# Reading a minibinder's interface with GrdX, one mutation at a time

The target is the GrdX protein from Synergistota, or possibly one domain of it: MSCRRLLVTNNPLLRNTIPSCDFVDGNSLSVLLRSRDFVHMGWVLLSHPLYGNLRPHQHPYRSVLLERPAGEPRPPLDLQSLEYVENALGVYSAEKERILSDKGMPGTVRDDYAFIDAELMKESLSRYGLWPRESLKTDH

The starting minibinder is: MSDAALKLAFFQQYAEYRDDYGMSPEEAYEETIEKFADLRDYFDGFDEAYKFLYRIFKFWLNR

A model of the two together, with the target as the first chain:
């Protein structure tokens, strides 16, 4: 019945910020592989998996926003979503040995990268209602 | 421009100079700071964006 929206991410800042989150304990390639699994289950991409024009060695985090069509117990495979995620997997697989990892990264630098990724995703997360409102301001 | 947008702009420009223009990490950092130097007086968050980029630059320099 309900339309479900989900963030697939390895970004610990977004895990702690976005309630509807499928956290991936792995690198950005792992995030894209997990996202492909969701696409095969009928989920549809709401965001481009290669957002921000950043290469696999330039940042350690990837975030993918997905939606499950409402009212369909077994939604069909969305071929456009599959095409986009497979293209992103091709980019990351070609540079697999160069994918930047947050393992061994100083904590302040890790937080900086997590912030960058969150800022790149913020408009999309807000547009689709996943970015939490800290408080509702009632200015009458 | 928000403080967050400034940090992102600094990072994206640095990454472009370093990886697309082929600048050394030091050159890319210096060129990025110079490009945005005029913004210091317009944005309260300029010093925070500077520190933000400095941490990323130093991480790359020491890899």
């Amino acid at each position: 019945m309900s339309c479900r929206r989900l963030l697939v991410t390895n970004n610990p800042l977004l895990r702690n910020t976005i309630p509807s989150c499928d956290f991936v304990d792995g690198n950005s390639l792992s995030v894209l592989l997990r996202s492909r699994d969701f696409v095969h289950m009928g989920w549809v991409l709401l965001s481009h998996p290669l957002y921000g024009n950043l290469r696999p060695h330039q940042h350690p985090y990837r975030s993918v926003l997905l939606e499950r069509p409402a009212g369909e117990p077994r939604p069909p495979l969305d071929l456009q979503s599959l095409e986009y995620v497979e293209n992103a997997l091709g980019v990351y697989s070609a540079e697999k040995e160069r994918i930047l990892s947050d393992k061994g990264m100083p904590g302040t630098v890790r937080d900086d990268y997590a912030f960058i990724d969150a800022e790149l995703m913020k408009e999309s997360l807000s547009r689709y209602g996943l970015w939490p409102r800290e408080s509702l301001k009632t200015d009458h | 421009m928000s403080d967050a947008a400034l940090k992102l702009a600094f990072f994206q420009q640095y990454a472009e100079y370093r990886d697309d223009y082929g600048m050394s990490p030091e050159e890319a950092y210096e060129e990025t700071i110079e490009k945005f130097a005029d913004l210091r007086d317009y944005f309260d968050g300029f010093d925070e964006a500077y520190k933000f980029l400095y941490r990323i630059f130093k991480f790359w320099l020491n890899r």

All structures and binding effects here are computed predictions, so experiments might show something different.

## Round 1: D19I

How does D19I affect binding to the target? Predicted binding is essentially unaltered, so the starting design remains the running best.

Asp19, on the binder's first helix, hydrogen-bonds to target Gln58 and rests against it. Isoleucine gives up that bond but lies against target Leu54, Arg55 and Gln58. The added packing may offset the lost polar contact.

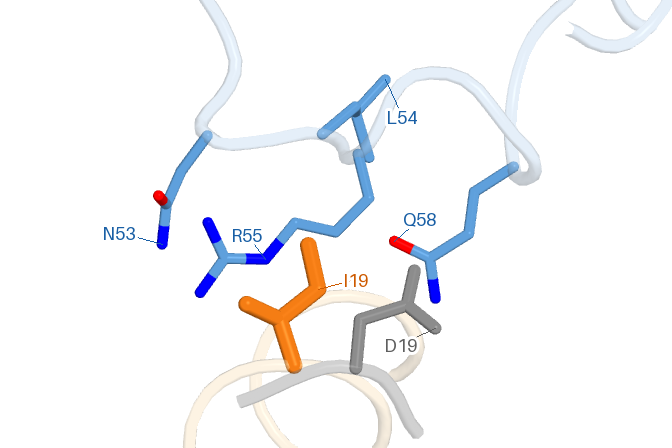
D19I near target Asn53, Leu54, Arg55 and Gln58, with the old binder laid onto the new pose, the old side chain gray, the new one orange and the target's residues blue. Only one of the repeated predictions is pictured each time, with dashes for its possible hydrogen bonds; the text follows the consensus of the predictions, so the two can differ.

## Round 2: F52W

What is F52W likely to do to binding? The prediction is that it diminishes it.

Phe52, on the binder's third helix, sits against target Asp112, Phe115 and Ile116. With tryptophan, the binder cannot be placed reliably on the target. The larger ring may not fit, though there are no dependable contacts to confirm this.

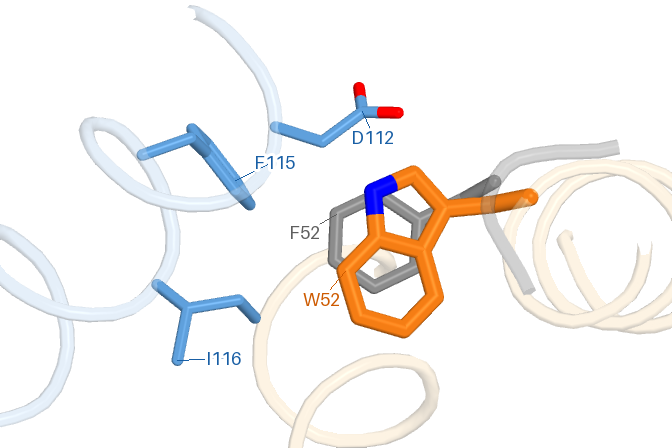
F52W beside target Asp112, Phe115 and Ile116.

## Round 3: A4Y

Is the binder weaker or stronger with A4Y? Weaker, according to the prediction.

Ala4, early in the binder's first helix, tucks its methyl group against target Phe115 and Glu119. The tyrosine variant yields no trustworthy bound arrangement, so crowding by the big ring is only a plausible guess.

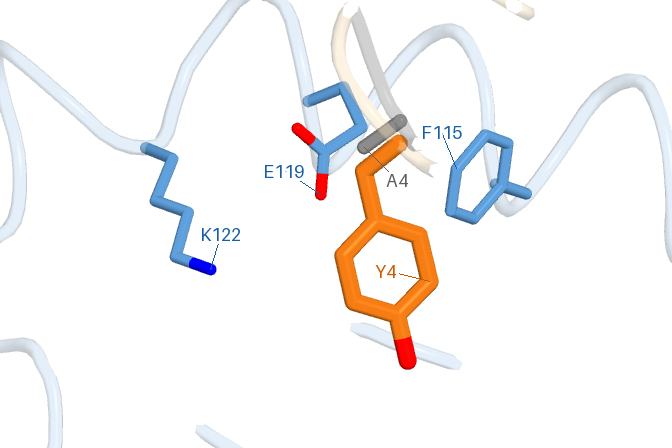
A4Y with target Phe115, Glu119 and Lys122.

## Round 4: R55T

Does R55T reduce how well the binder holds onto the target? Yes, the modelled hold is reduced.

The binder's Arg55, on the third helix, forms a salt bridge with target Asp112. Short, uncharged threonine only grazes target Thr108, Val109 and Asp112. Binder Phe52 also loses touch with target Phe115, and binder Ile56 with Asp112, which suggests that the bridge helps seat this helix.

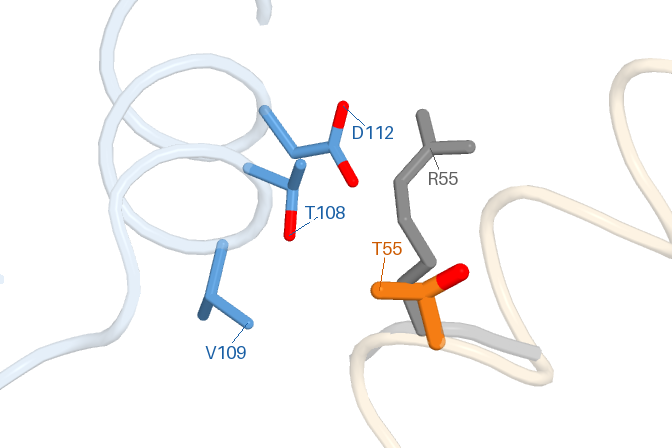
R55T facing target Thr108, Val109 and Asp112.

## Round 5: F11Q

Does F11Q damage binding to the target? It does; predicted binding suffers.

Phe11, on the binder's first helix, nestles among target Leu54, Tyr113 and Ile116. Glutamine keeps the first two and hydrogen-bonds to the backbone of target Gln58, but leaves Ile116. Other contacts shift, with binder Lys7 and Phe52 both coming away from target Phe115. A polar amide seems a poor substitute for a ring on this hydrophobic patch.

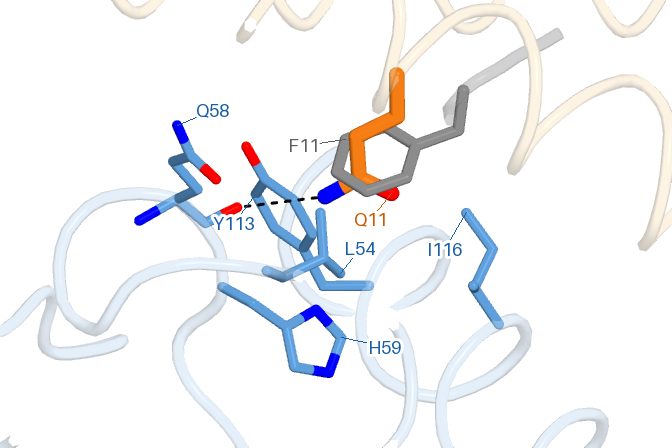
F11Q among target Leu54, Gln58, His59, Tyr113 and Ile116.

## Round 6: A4L

What effect does A4L have on binding? An unfavourable one: computed binding suffers.

Where binder Ala4 touches target Phe115 and Glu119, leucine touches only Glu119. Binder Phe52 loses Phe115 too, and new contacts elsewhere with target His57 and Tyr113 apparently do not compensate. Together with A4Y, this suggests that position 4 has room only for a small side chain.

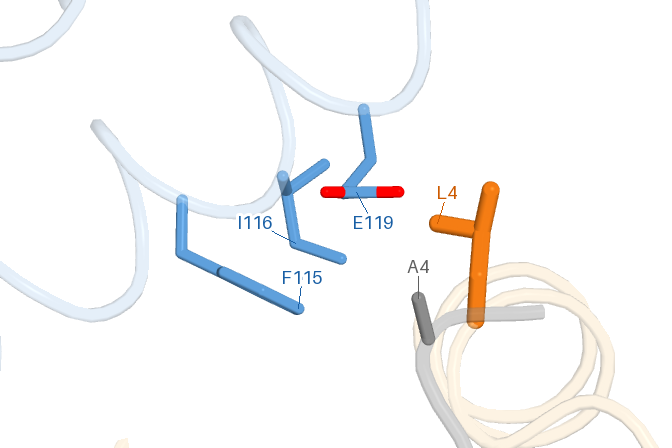
A4L beside target Phe115, Ile116 and Glu119.

## Round 7: R55P

What is R55P likely to do to binding? It is predicted to diminish it greatly.

No reliable complex emerges. Proline cannot replace the salt bridge from binder Arg55 to target Asp112, and it lacks the backbone amide hydrogen that a helix uses. Distortion of the third helix could explain why it fares worse than threonine.

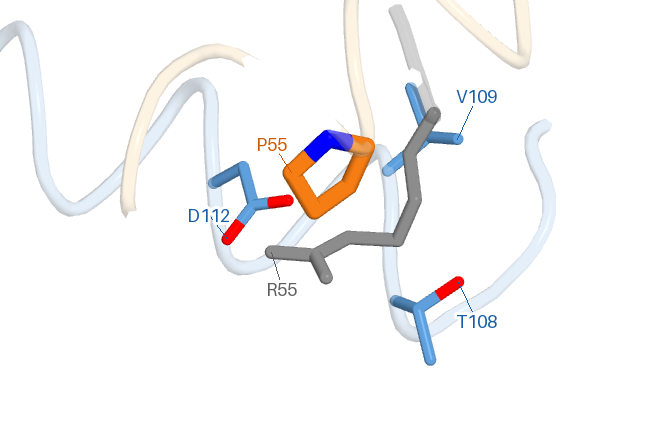
R55P with target Thr108, Val109 and Asp112.

## Round 8: A15N

Weaker or stronger: the binder with A15N? Much stronger in the prediction, and this variant becomes the running best.

Ala15, on the binder's first helix, hardly reaches target Gln58, whereas the longer, polar asparagine settles against it. Binder Leu8 gains contact with target Ile116, and binder Ile56 with target Tyr113. Meanwhile binder Asp19, Phe52 and Ile56 stop packing against target Gln58, Phe115 and Asp112, respectively. Filling the space beside Gln58 probably helps, although these mixed changes do not fully explain so large a gain.

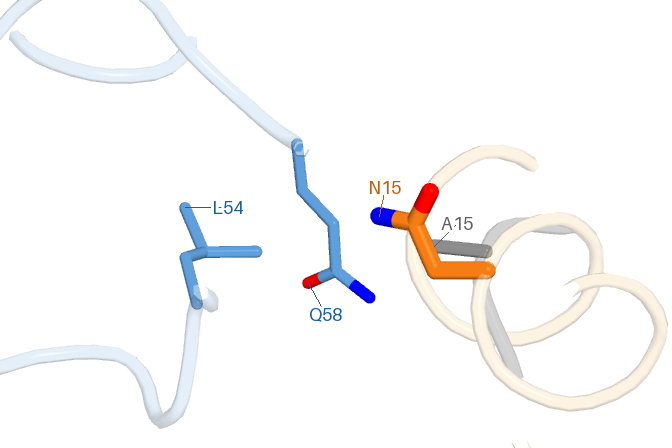
A15N near target Leu54 and Gln58.

## Round 9: Y14F

Does adding Y14F loosen the binder's hold? No, the predicted hold becomes firmer, and Y14F joins A15N in the running best.

The mutation removes a hydroxyl group from the binder's first helix. Neither tyrosine nor phenylalanine makes lasting contact with the target here, so the contacts do not explain the result. An effect on the binder's own packing is possible.

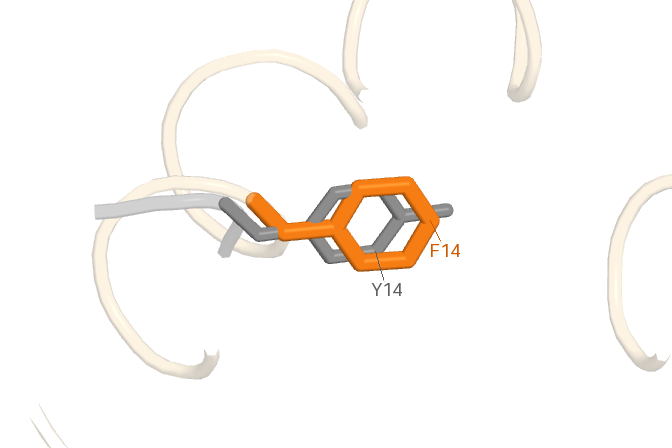
Y14F, with no target residue close enough to be drawn.

## Round 10: F59V

Is binding damaged by F59V? It is; modelled binding falls below that of the running best.

Phe59, on the binder's third helix, spreads its ring across target Leu100, Met105, Pro106 and Val109. Valine merely brushes target Met105, Val109 and Tyr113, and the hydrogen bond from binder Trp60 to Tyr113 disappears. Valine appears unable to span this nonpolar surface.

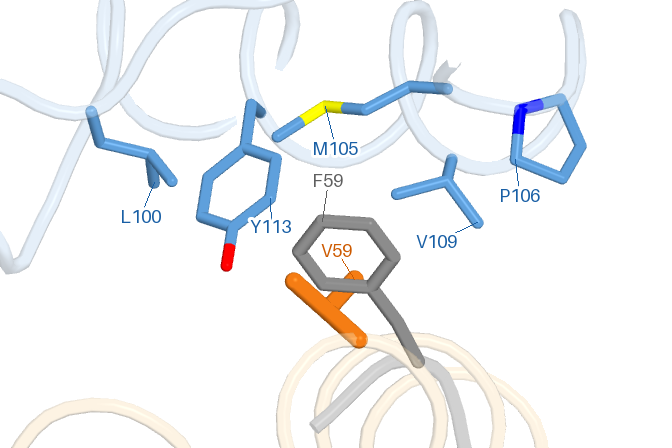
F59V among target Leu100, Met105, Pro106, Val109 and Tyr113.

## Round 11: D19K

How would you characterise the effect of D19K? It is very unfavourable: predicted binding suffers badly.

In the running best, binder Asp19 hydrogen-bonds to target His57 and Gln58 and leans on His57. Lysine abandons these contacts and lies against target Arg55, bringing two positive charges together. The lost bonds and the repulsion probably outweigh a new backbone hydrogen bond between binder Asn15 and target Gln58.

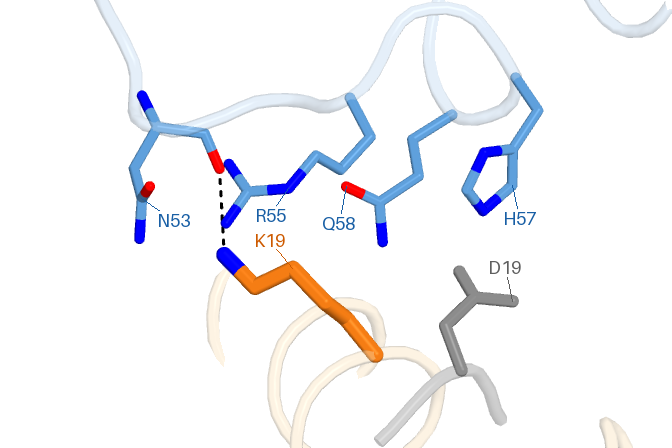
D19K near target Asn53, Arg55, His57 and Gln58.

## Round 12: W60Y

What would you expect W60Y to do to binding? It is predicted to diminish it.

Trp60, late in the binder's third helix, rests on target Leu100 and hydrogen-bonds to target Tyr113. Tyrosine does neither, bonding instead to the backbone of target His57. Tryptophan may suit this site because it offers a broad nonpolar face along with a well-placed hydrogen-bond donor.

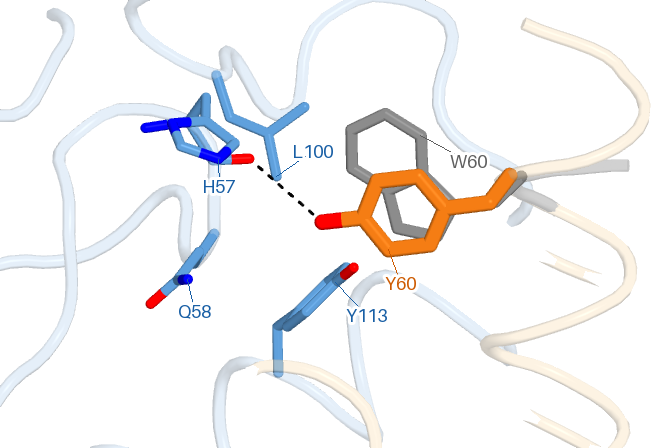
W60Y with target His57, Gln58, Leu100 and Tyr113.

## Round 13: F59I

Does F59I make the binder weaker or stronger? Far weaker, as modelled.

Of the target patch that binder Phe59 covers, isoleucine retains only Val109, while binder Phe11 picks up a contact with target His59. As with valine, a branched side chain seems unable to match the ring's reach. The contacts do not show why isoleucine costs more than valine.

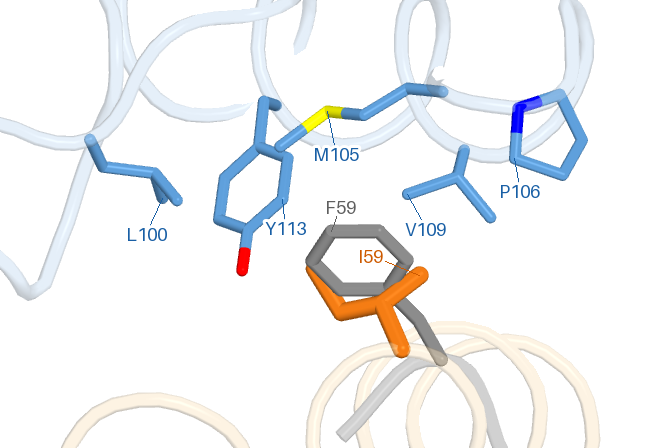
F59I among target Leu100, Met105, Pro106, Val109 and Tyr113.

## Round 14: F52M

Does F52M reduce the binder's hold on the target? No, the computed hold becomes firmer, and the running best now carries A15N, Y14F and F52M.

Binder Phe52 by now touches target Asp112 and Ile116, and methionine touches the same residues, so the contacts alone do not account for the gain. A slim, flexible chain may fit more comfortably than a rigid ring, which would agree with the loss seen for bulkier tryptophan.

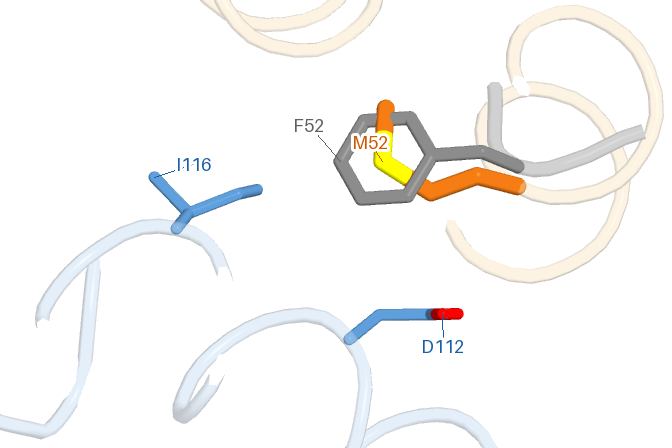
F52M beside target Asp112 and Ile116.

## Round 15: D19E

Does D19E damage binding? It does; predicted binding suffers severely.

Glutamate keeps the charge of binder Asp19 but is one carbon longer. It touches target His57 and Gln58 and forms a salt bridge with target Arg98, yet loses aspartate's hydrogen bonds. Their geometry seems to matter more than charge alone. Isoleucine's earlier tolerance may reflect its extra packing, or a starting design in which Asp19 has no bond to His57 to lose.

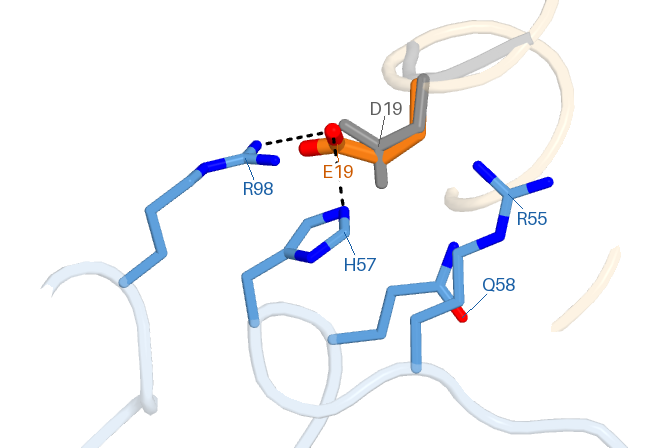
D19E near target Arg55, His57, Gln58 and Arg98.

## Round 16: K7V

What is the effect of K7V on binding? Strongly unfavourable: modelled binding drops sharply.

Lys7, on the binder's first helix, lays its long side chain against target Phe115. Valine meets target Ile116 instead. Binder Ala4 loses Phe115 as well, binder Phe11 trades target Tyr113 and Ile116 for Gln58, and binder Leu8 gains target Gly52 and Leu54. The first helix appears to shift toward the target's loop, pulling Phe11 partly off its hydrophobic patch.

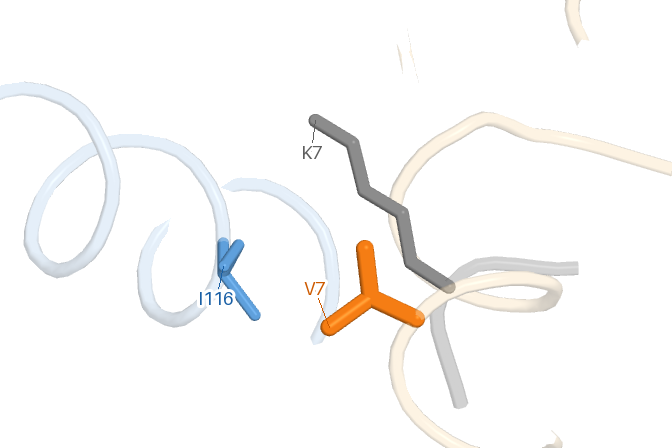
K7V beside target Ile116, with the old binder laid onto the new pose.

## Round 17: D19K

What is D19K likely to do now that the binder carries F52M? It is predicted to diminish binding, so the running best stands.

Lysine again gives up the hydrogen bonds to target His57 and Gln58 and lies against target Arg55. It bonds to the backbone of target Asn53, but binder Asp20 loses its salt bridge to that arginine. Both lysine rounds suggest that positive charge sits poorly here.

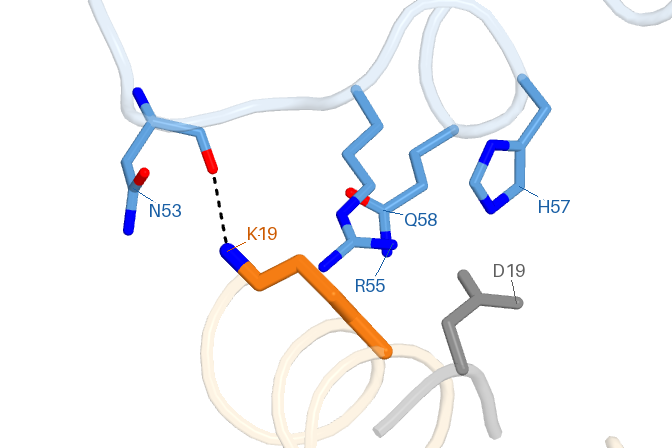
D19K with target Asn53, Arg55, His57 and Gln58.

## The design with Y14F, A15N and F52M

The best design overall carries Y14F, A15N and F52M. It is predicted to bind far better than the starting design, and its interface is modelled with confidence.

Its sequence is: MSDAALKLAFFQQFNEYRDDYGMSPEEAYEETIEKFADLRDYFDGFDEAYKMLYRIFKFWLNR

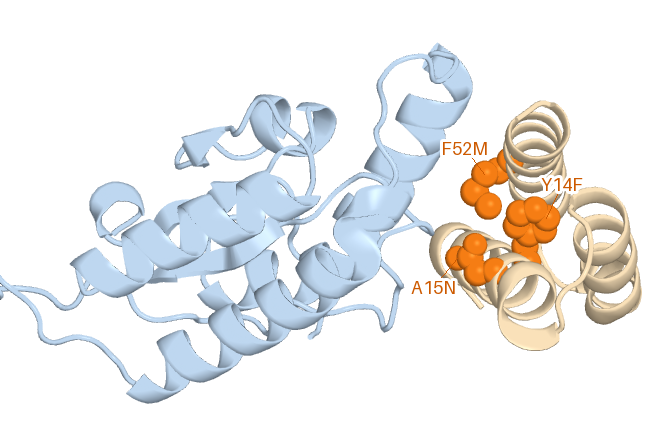
The whole final complex, with the target pale blue, the binder pale orange and the side chains that differ from the start as orange spheres.

## What GrdX wants from a binder

On the binder's first helix, the predictions favour a small residue at position 4 and a long side chain at 7, both against target Phe115, and an aromatic ring at 11 among target Leu54, Tyr113 and Ile116. Farther along, they favour polar residues facing the target's loop: Asn15 against Gln58, and Asp19 bonded to His57 and Gln58. Phenylalanine is preferred to tyrosine at binder position 14, despite making no steady contact.

On the third helix, they favour flexible Met52 against target Asp112 and Ile116, Arg55 paired with target Asp112, Phe59 across the nonpolar patch around target Met105, and Trp60 bonded to target Tyr113. Binder Leu8, Asp20 and Ile56 also meet target Leu120, Arg55 and Asp112, respectively, though no round tests alternatives.

The predictions argue against added bulk at binder positions 4 and 52, short branched residues at 7, 55 and 59, glutamine at 11, lysine or glutamate at 19, proline at 55 and tyrosine at 60. They also caution against trading an established contact for a new hydrogen bond or salt bridge, an exchange that fares worse at positions 11, 19 and 60.